# Tuning a nanobody against a Simiduia dehydrogenase

The target is a dehydrogenase from the bacterium Simiduia, and the sequence used here may represent just one domain of it. The site of interest is a mostly helical surface that mixes acidic, polar and hydrophobic side chains.

Target sequence: MSQPTTYLQHHIALINELISVAEKLLAMNTLREPQQEALYEQLQQLAKADADEDFYVLGQSILVKIVAAWPQLTPNISRDLFWFFGGDCLQYMPDEEIANYQALDEARHVADSADQPFDIATEKAKIFGLH

The binder is a 119-residue nanobody (VHH), with three binding loops called CDR1, CDR2 and CDR3.

Starting nanobody: EVQLVESGGGLVQPGGSLRLSCAASGFFINKWYMSWVRQAPGKGLEWVSYISHGGFEINYADSVKGRFTISRDNSKNTLYLQMNSLRAEDTASYYCARGRGSSSDPYVWGQGTLVTVSS

A model of the two together, with the target as the first chain:
């Protein structure tokens, strides 16, 4: 049996997808914006970081700066990432979206407490698809 | 449903101490900035303190800095305010609040707990 992607691995993959888009945008831009290059480098560092005490604060800070300063990249930020990092990122989420992610987190907590695997895609389809 | 319930208020003499608790239900506080605000009788709301979702960013109003300590225990889903060296001007109803970040107005409020500081 294959091991399911962990919750952390799922979100690291989403960060790497965002990095890939950022790289393409920078390659297309004839005028290099220093703030956008700095944010690209910060995303690369975030994807390699240990998920320790400062990881979530750093991640929210980077995403908030992208929303403020990099409009071409902003649509490519997964909604999962805003919830994952939390904090200031929650300002970009409508109440119904937050309620859905809270329900998803409750389902994950139940599965973890029962030592059961948690399939993010399946549970998102259940919780988000009926709204 | 989402609820915040404050407790630990009461009557205390100047110079005394109290510890307020805020029990959250219907959500996990680990994603949210949490704060304390207070309302003195006949006055508007005054922000007191906030603490980030990871617990590493903490700020206080100048009026309470050095005397009050905010903390959180995400495993108990509870926010705390330790109040030391209490003064008459600290008399207020104290509310815990859930916000969508460091700069947002609080989104969800508790019912409050009354602190009275008098000799």
């Amino acid at each position: 049996m294959s091991q399911p992607t962990t919750y952390l691995q799922h979100h690291i993959a989403l960060i790497n997808e965002l990095i890939s888009v950022a790289e393409k945008l920078l390659a297309m831009n004839t005028l290099r914006e220093p703030q956008q290059e700095a944010l690209y480098e910060q995303l690369q560092q975030l994807a390699k970081a240990d998920a320790d005490e400062d990881f979530y604060v750093l991640g929210q800070s980077i995403l908030v700066k992208i929303v403020a300063a990099w409009p071409q990249l902003t649509p490519n930020i997964s909604r999962d990432l805003f919830w994952f990092f939390g904090g200031d990122c929650l300002q970009y989420m409508p109440d119904e979206e937050i309620a859905n992610y809270q329900a998803l987190d409750e389902a994950r907590h139940v599965a973890d407490s029962a030592d059961q695997p948690f399939d993010i895609a399946t549970e998102k389809a259940k919780i988000f698809g009926l709204h | 449903e989402v609820q915040l319930v404050e407790s630990g208020g009461g009557l205390v003499q100047p110079g005394g101490s109290l510890r307020l608790s805020c029990a959250a239900s219907g959500f996990f506080i680990n994603k949210w900035y949490m704060s304390w605000v207070r309302q003195a009788p006949g006055k508007g709301l005054e922000w007191v303190s906030y603490i980030s979702h990871g617990g590493f960013e903490i700020n206080y109003a100048d009026s309470v800095k050095g005397r009050f300590t905010i903390s959180r225990d995400n495993s108990k889903n509870t926010l705390y305010l330790q109040m030391n060296s209490l003064r008459a001007e600290d008399t207020a109803s104290y509310y815990c609040a859930r916000g969508r970040g460091s700069s947002s107005d609080p989104y969800v409020w508790g019912q409050g707990t009354l602190v009275t500081v008098s000799s």

On the target, the site takes in helical residues from E53 to Q60 and much of the stretch from W83 to H109, including loop residues G86, G87, M93 and P94. Numbering runs sequentially along each chain and follows no antibody scheme.

All structures and binding effects here are computed rather than measured, so they may be mistaken. Each candidate is made from the working design, the best so far, and compared with it. The starting nanobody fills that role first, although it has no reliably modelled position on the target.

## 1. G101M and S102G

Following G101M and S102G in CDR3, the binder is predicted to bind less tightly. The pair adds a long hydrophobic side chain and removes a neighbouring hydroxyl. Neither version settles into a dependable pose, so contacts cannot explain the decline. The starting sequence remains the working design.

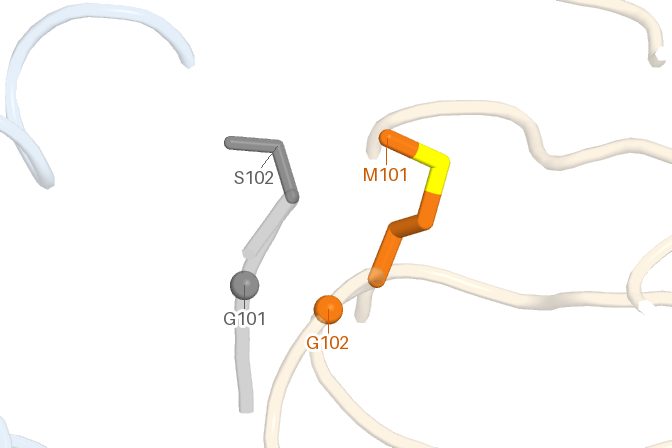
G101M and S102G, with the old binder laid onto the new pose, old side chains gray and new ones orange; target residues, blue in these close-ups, are too distant to appear here. Here and below, any dashes link polar atoms that lie close in one sampled model; the text goes by what most predictions agree on, which may be fewer bonds.

## 2. G54T

Introducing G54T into CDR2 greatly increases predicted affinity. The binder now takes up a defined position, with T54 resting against the target's V57. Threonine offers a methyl group to that hydrophobic side chain, and its branching restricts the backbone more than glycine does. Either property could help seat the loop. This candidate becomes the working design.

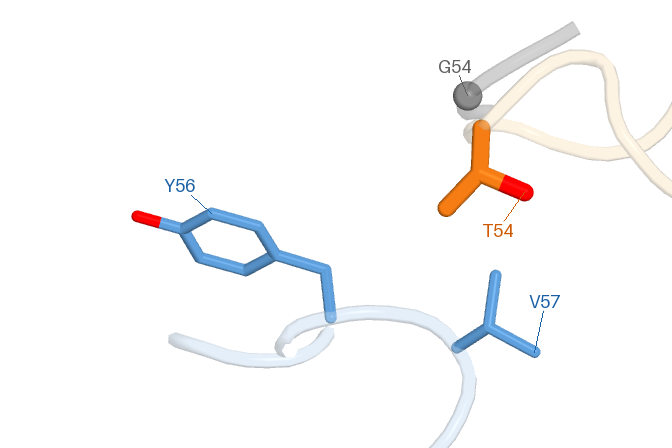
G54T beside target residues Y56 and V57.

## 3. R100K and G101Y

R100K and G101Y together probably leave the binder binding far less tightly. In the working design, R100 of CDR3 lies against the target's L90, hydrogen-bonds to the backbone of M93 and forms a salt bridge with D95. The binder's G101 just grazes target G87 and D88.

The candidate has no trustworthy pose. Lysine keeps the positive charge while tyrosine adds considerable bulk, but this comparison cannot separate their effects. The pair is discarded.

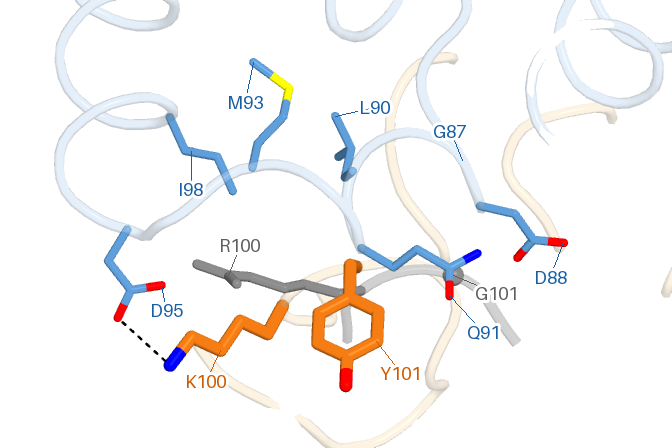
R100K and G101Y near target residues G87, D88, L90, M93 and D95.

## 4. R100F

The predicted effect of R100F is a large decrease in binding. Phenylalanine could in principle cover the target's L90, but it can neither pair with D95 nor donate a side-chain hydrogen bond to M93. The model no longer places the binder with any certainty, suggesting that hydrophobic bulk is not enough here. R100 stays.

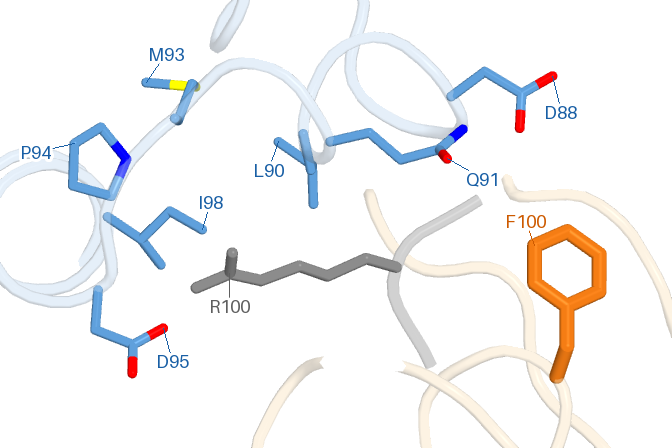
R100F laid onto the earlier design's pose, near target residues L90, M93 and D95.

## 5. Y107N

Following Y107N in CDR3, the binder is expected to bind more tightly. Y107 only brushes the target's D95, and the smaller asparagine makes no consistent contact with the target. Direct contacts therefore do not explain the gain, though an effect on loop shape is possible. Y107N joins G54T in the working design.

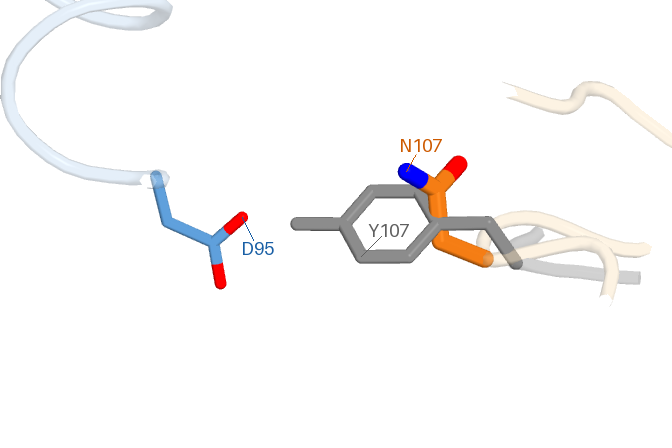
Y107N near target residue D95.

## 6. G101Y

Introducing G101Y alone lowers predicted affinity. Glycine has only a light touch on target G87 and D88, whereas tyrosine presses against D88 and Q91. More contact does not necessarily mean a better fit: the ring may crowd these polar residues, or CDR3 may need glycine's flexibility. G101 is retained.

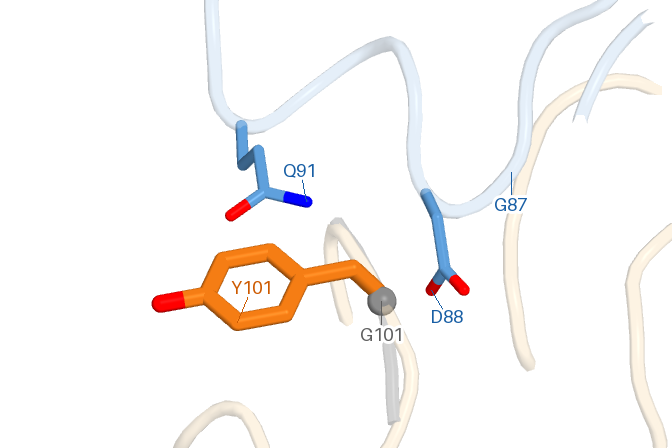
G101Y beside target residues G87, D88 and Q91.

## 7. F56L and G101I

With F56L and G101I, the binder probably binds much less tightly. In CDR2, F56 lies against target E53 and V57, while the smaller leucine keeps only V57. In CDR3, isoleucine trades glycine's faint contacts for packing against target Q91.

Reduced coverage at 56 and a stiffer, bulkier residue at 101 are both plausible costs, but their shares are unknown. Neither substitution is kept.

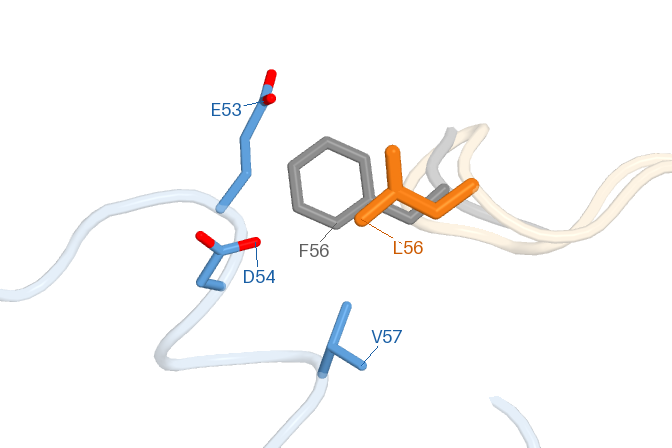
F56L beside target residues E53, D54 and V57.

## 8. T54G

For the reversion T54G, the computed change in binding is a large decrease. T54 sits against both Y56 and V57 of the target in the working design, while glycine only skims E53 and V57. This mirrors candidate 2 and supports the idea that a side chain here helps seat CDR2 on the helix. T54 stays.

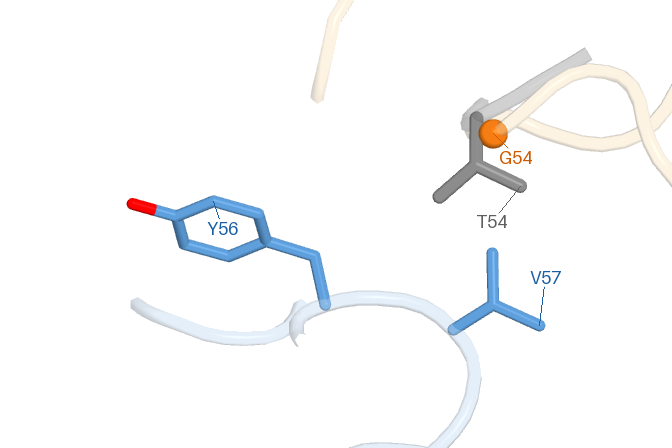
T54G beside target residues Y56 and V57.

## 9. G101L

Following G101L, predicted binding is far weaker. Like tyrosine, leucine lies against target D88 and Q91, where glycine makes little contact. The binder's neighbouring S102 also loses its backbone hydrogen bond to D88. A side chain at 101 seems to disturb the way this loop meets the target, so the working design keeps glycine.

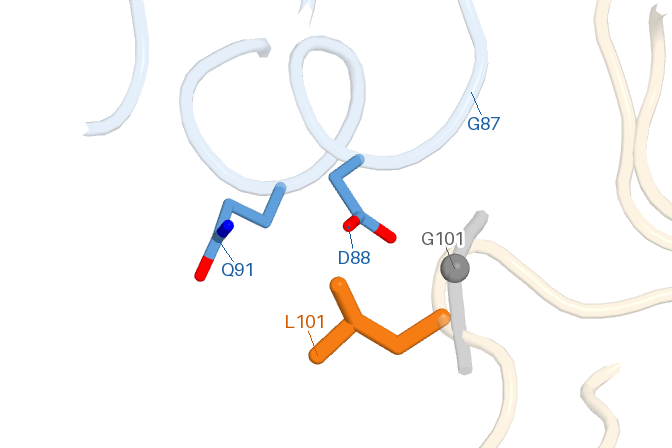
G101L beside target residues G87, D88 and Q91.

## 10. F27I and Y33I

Introducing F27I and Y33I into CDR1 sharply reduces predicted affinity. I27 preserves phenylalanine's contact with target Q102, and I33 keeps tyrosine's contact with G87 while adding D88. Elsewhere, the binder's R100 gains a backbone-to-backbone hydrogen bond with Q91 and its S102 gains a hydrogen bond to D88, but R100 comes away from L90.

Losing that hydrophobic contact, or the shape of the aromatic rings, may outweigh the new bonds. Neither substitution can be singled out, and both are dropped.

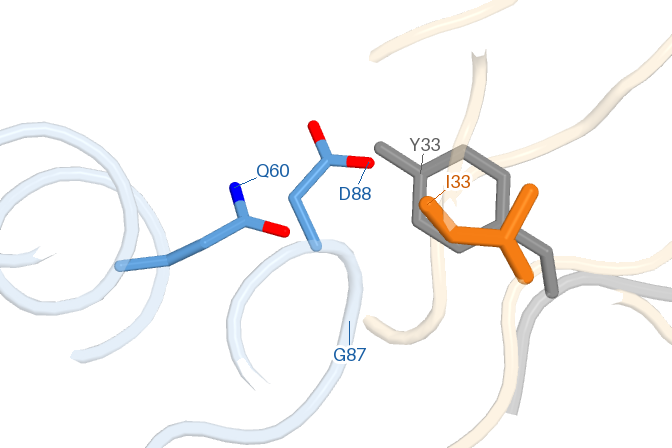
Y33I near target residues Q60, G87 and D88.

## 11. R100E

R100E probably leaves the binder binding far less tightly. The candidate has no reliable pose in which to replace arginine's contacts with target L90, M93 and D95. Glutamate would bring a negative charge toward D95, turning attraction into repulsion. Together with R100F, this suggests a need for positive charge, and R100 is retained.

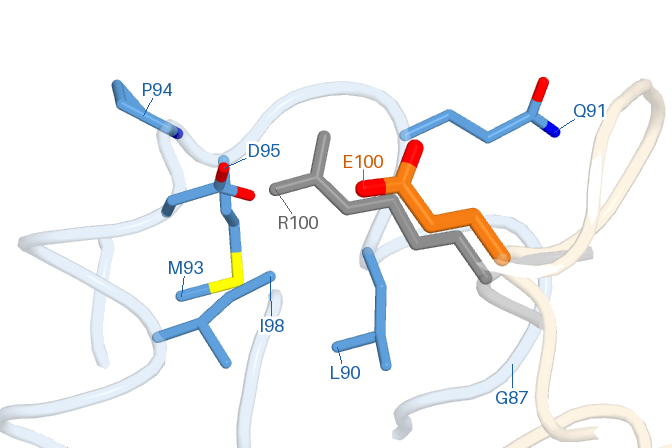
R100E laid onto the earlier design's pose, near target residues L90, M93 and D95.

## 12. F27Y

The modelled effect of F27Y is a decrease in binding. F27 rests on the target's Q102, whereas tyrosine makes only glancing contact with Q102 and E106. The added hydroxyl may shift the ring without finding a useful partner. The working design keeps F27.

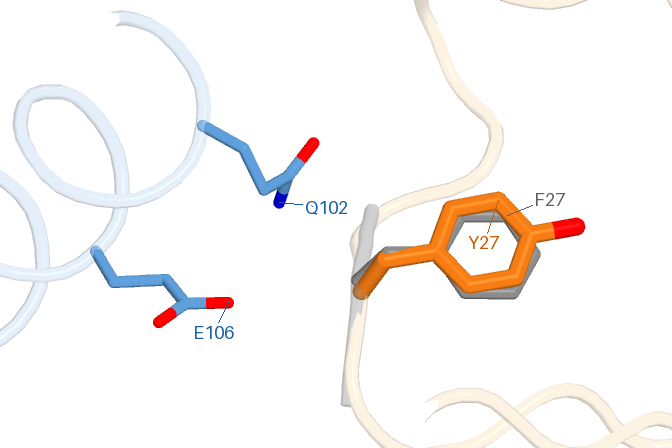
F27Y near target residues Q102 and E106.

## 13. T54G and D105P

Following T54G and D105P, the binder is predicted to bind much less tightly. The first removes the side chain that meets target Y56 and V57. The second puts a rigid proline into CDR3 in place of the binder's D105, which has no lasting target contact.

The pose becomes uncertain. T54G alone already causes a large predicted loss, so this says little about proline. Both are set aside.

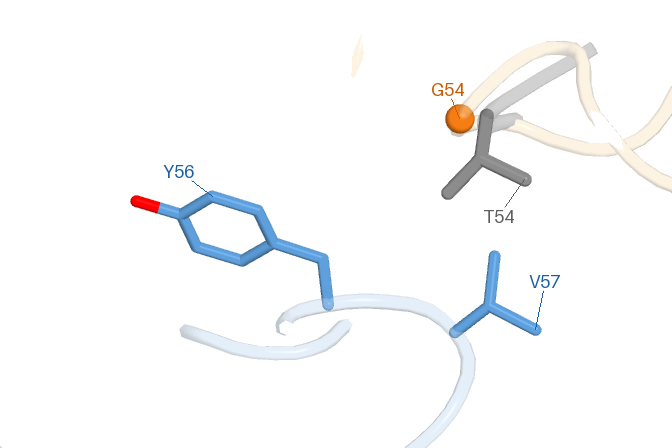
T54G, one of this candidate's two substitutions, beside target residues Y56 and V57.

## 14. F56M and G101K

Introducing F56M and G101K decreases predicted affinity. Methionine preserves phenylalanine's contacts with target E53 and V57. Lysine might seem a natural partner for the target's D88, but it hardly reaches it, and the binder's S102 again loses its backbone hydrogen bond there.

That loss echoes G101L and hints at position 101, although a cost from F56M cannot be excluded. The working design is unchanged.

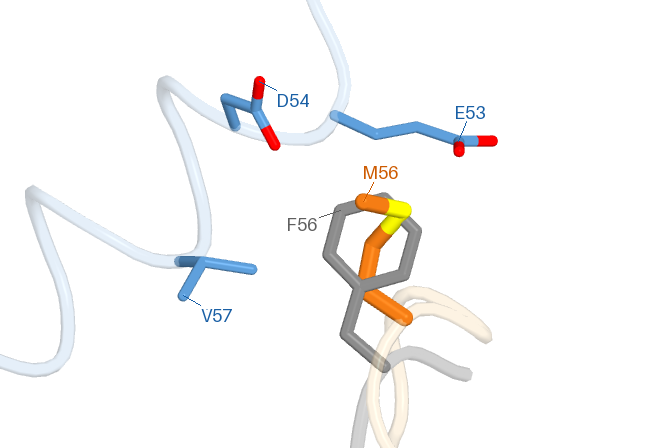
F56M beside target residues E53, D54 and V57.

## 15. G99H and R100K

G99H and R100K together probably leave the binder binding more tightly. Position 99 has no persistent target contact as either glycine or histidine. K100 keeps arginine's packing on target L90, hydrogen bond to the M93 backbone and salt bridge with D95, and it also reaches I98. The binder's S102 gains a further hydrogen bond to D88.

Lysine suits this spot chemically, with a hydrocarbon stem for the nonpolar residues and a charged tip for D95. Histidine might reshape the loop, however, so the gain belongs to the pair. Candidate 3 also carries R100K, but alongside G101Y, which is unfavorable by itself. Both G99H and R100K enter the working design.

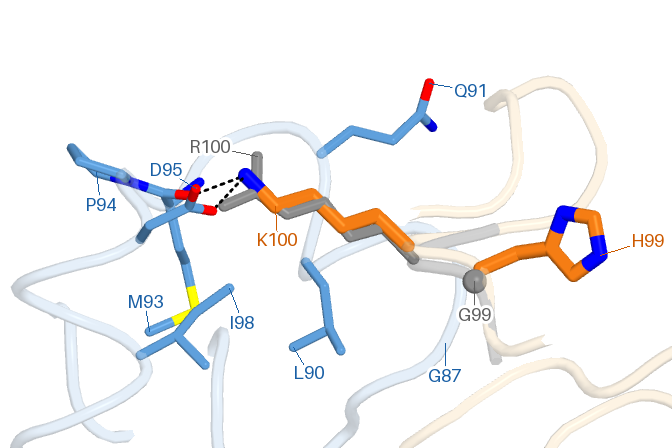
G99H and R100K near target residues L90, M93, D95 and I98.

## 16. F27L and F28L

For F27L and F28L, the predicted change in binding is a large decrease. Position 27 only grazes target Q102 and E106, both before and after. The clearer difference is at 28, where phenylalanine spreads across target D105, E106 and H109, while leucine retains just a trace of contact with E106.

The binder's F56 picks up contact with target E53, apparently too little to compensate. Loss of the broad F28 ring is the likelier cause, though it is not tested alone. Both phenylalanines stay.

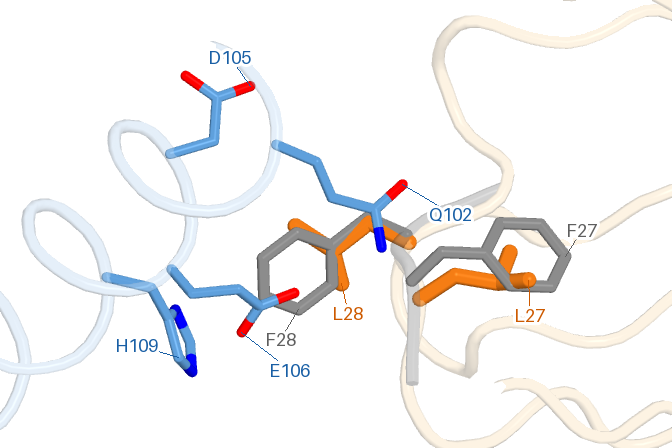
F27L and F28L beside target residues Q102, D105, E106 and H109.

## The resulting design

The best design is candidate 15, carrying G54T, G99H, R100K and Y107N. It is predicted to bind far more tightly than the starting nanobody, and its interface is modelled with confidence.

Final nanobody: EVQLVESGGGLVQPGGSLRLSCAASGFFINKWYMSWVRQAPGKGLEWVSYISHTGFEINYADSVKGRFTISRDNSKNTLYLQMNSLRAEDTASYYCARHKGSSSDPNVWGQGTLVTVSS

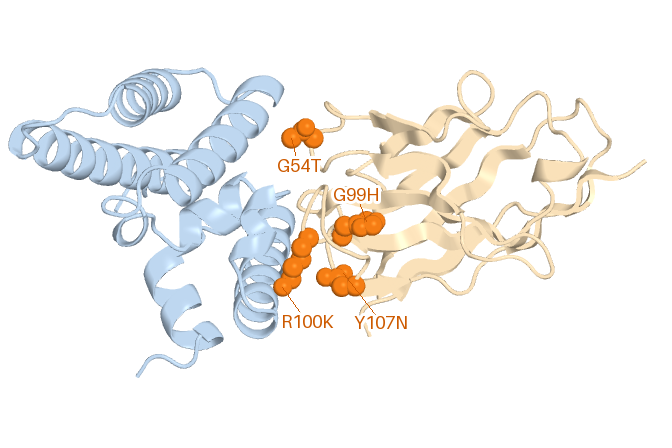
The whole final complex, with the target pale blue, the binder pale orange and side chains that differ from the start shown as orange spheres.

## What this target wants from a binder

In CDR3, the predictions favor a long, positively charged side chain at 100 that can lie along target L90, hydrogen-bond to the M93 backbone and pair with D95. Arginine and lysine both do this, with lysine also reaching I98 in the design containing H99. They also favor glycine at 101, next to a serine at 102 that hydrogen-bonds to target D88. Asparagine is preferred over tyrosine at 107, for reasons the contacts leave open.

In CDR2, the models favor threonine at 54 and retain phenylalanine at 56, both against target V57. The binder's H53, never varied, rests on Q60, G86 and G87 and hydrogen-bonds to the F85 backbone.

In CDR1, the predictions favor keeping phenylalanine at 27 and a broad aromatic side chain at 28, over target D105, E106 and H109. The binder's W32 covers L90 and I98, and Y33 sits on G87. Its K31 lies against W83 and hydrogen-bonds to the backbones of W83, F84 and G87. Like H53, K31 and W32 have modelled roles but no tested alternatives.

The predictions argue against glycine at 54, losing or reversing the charge at 100, and bulky side chains at 101, even when they add contact. Replacing the aromatic residues of CDR1 or CDR2 with aliphatic ones also fares poorly, although that evidence comes entirely from paired substitutions.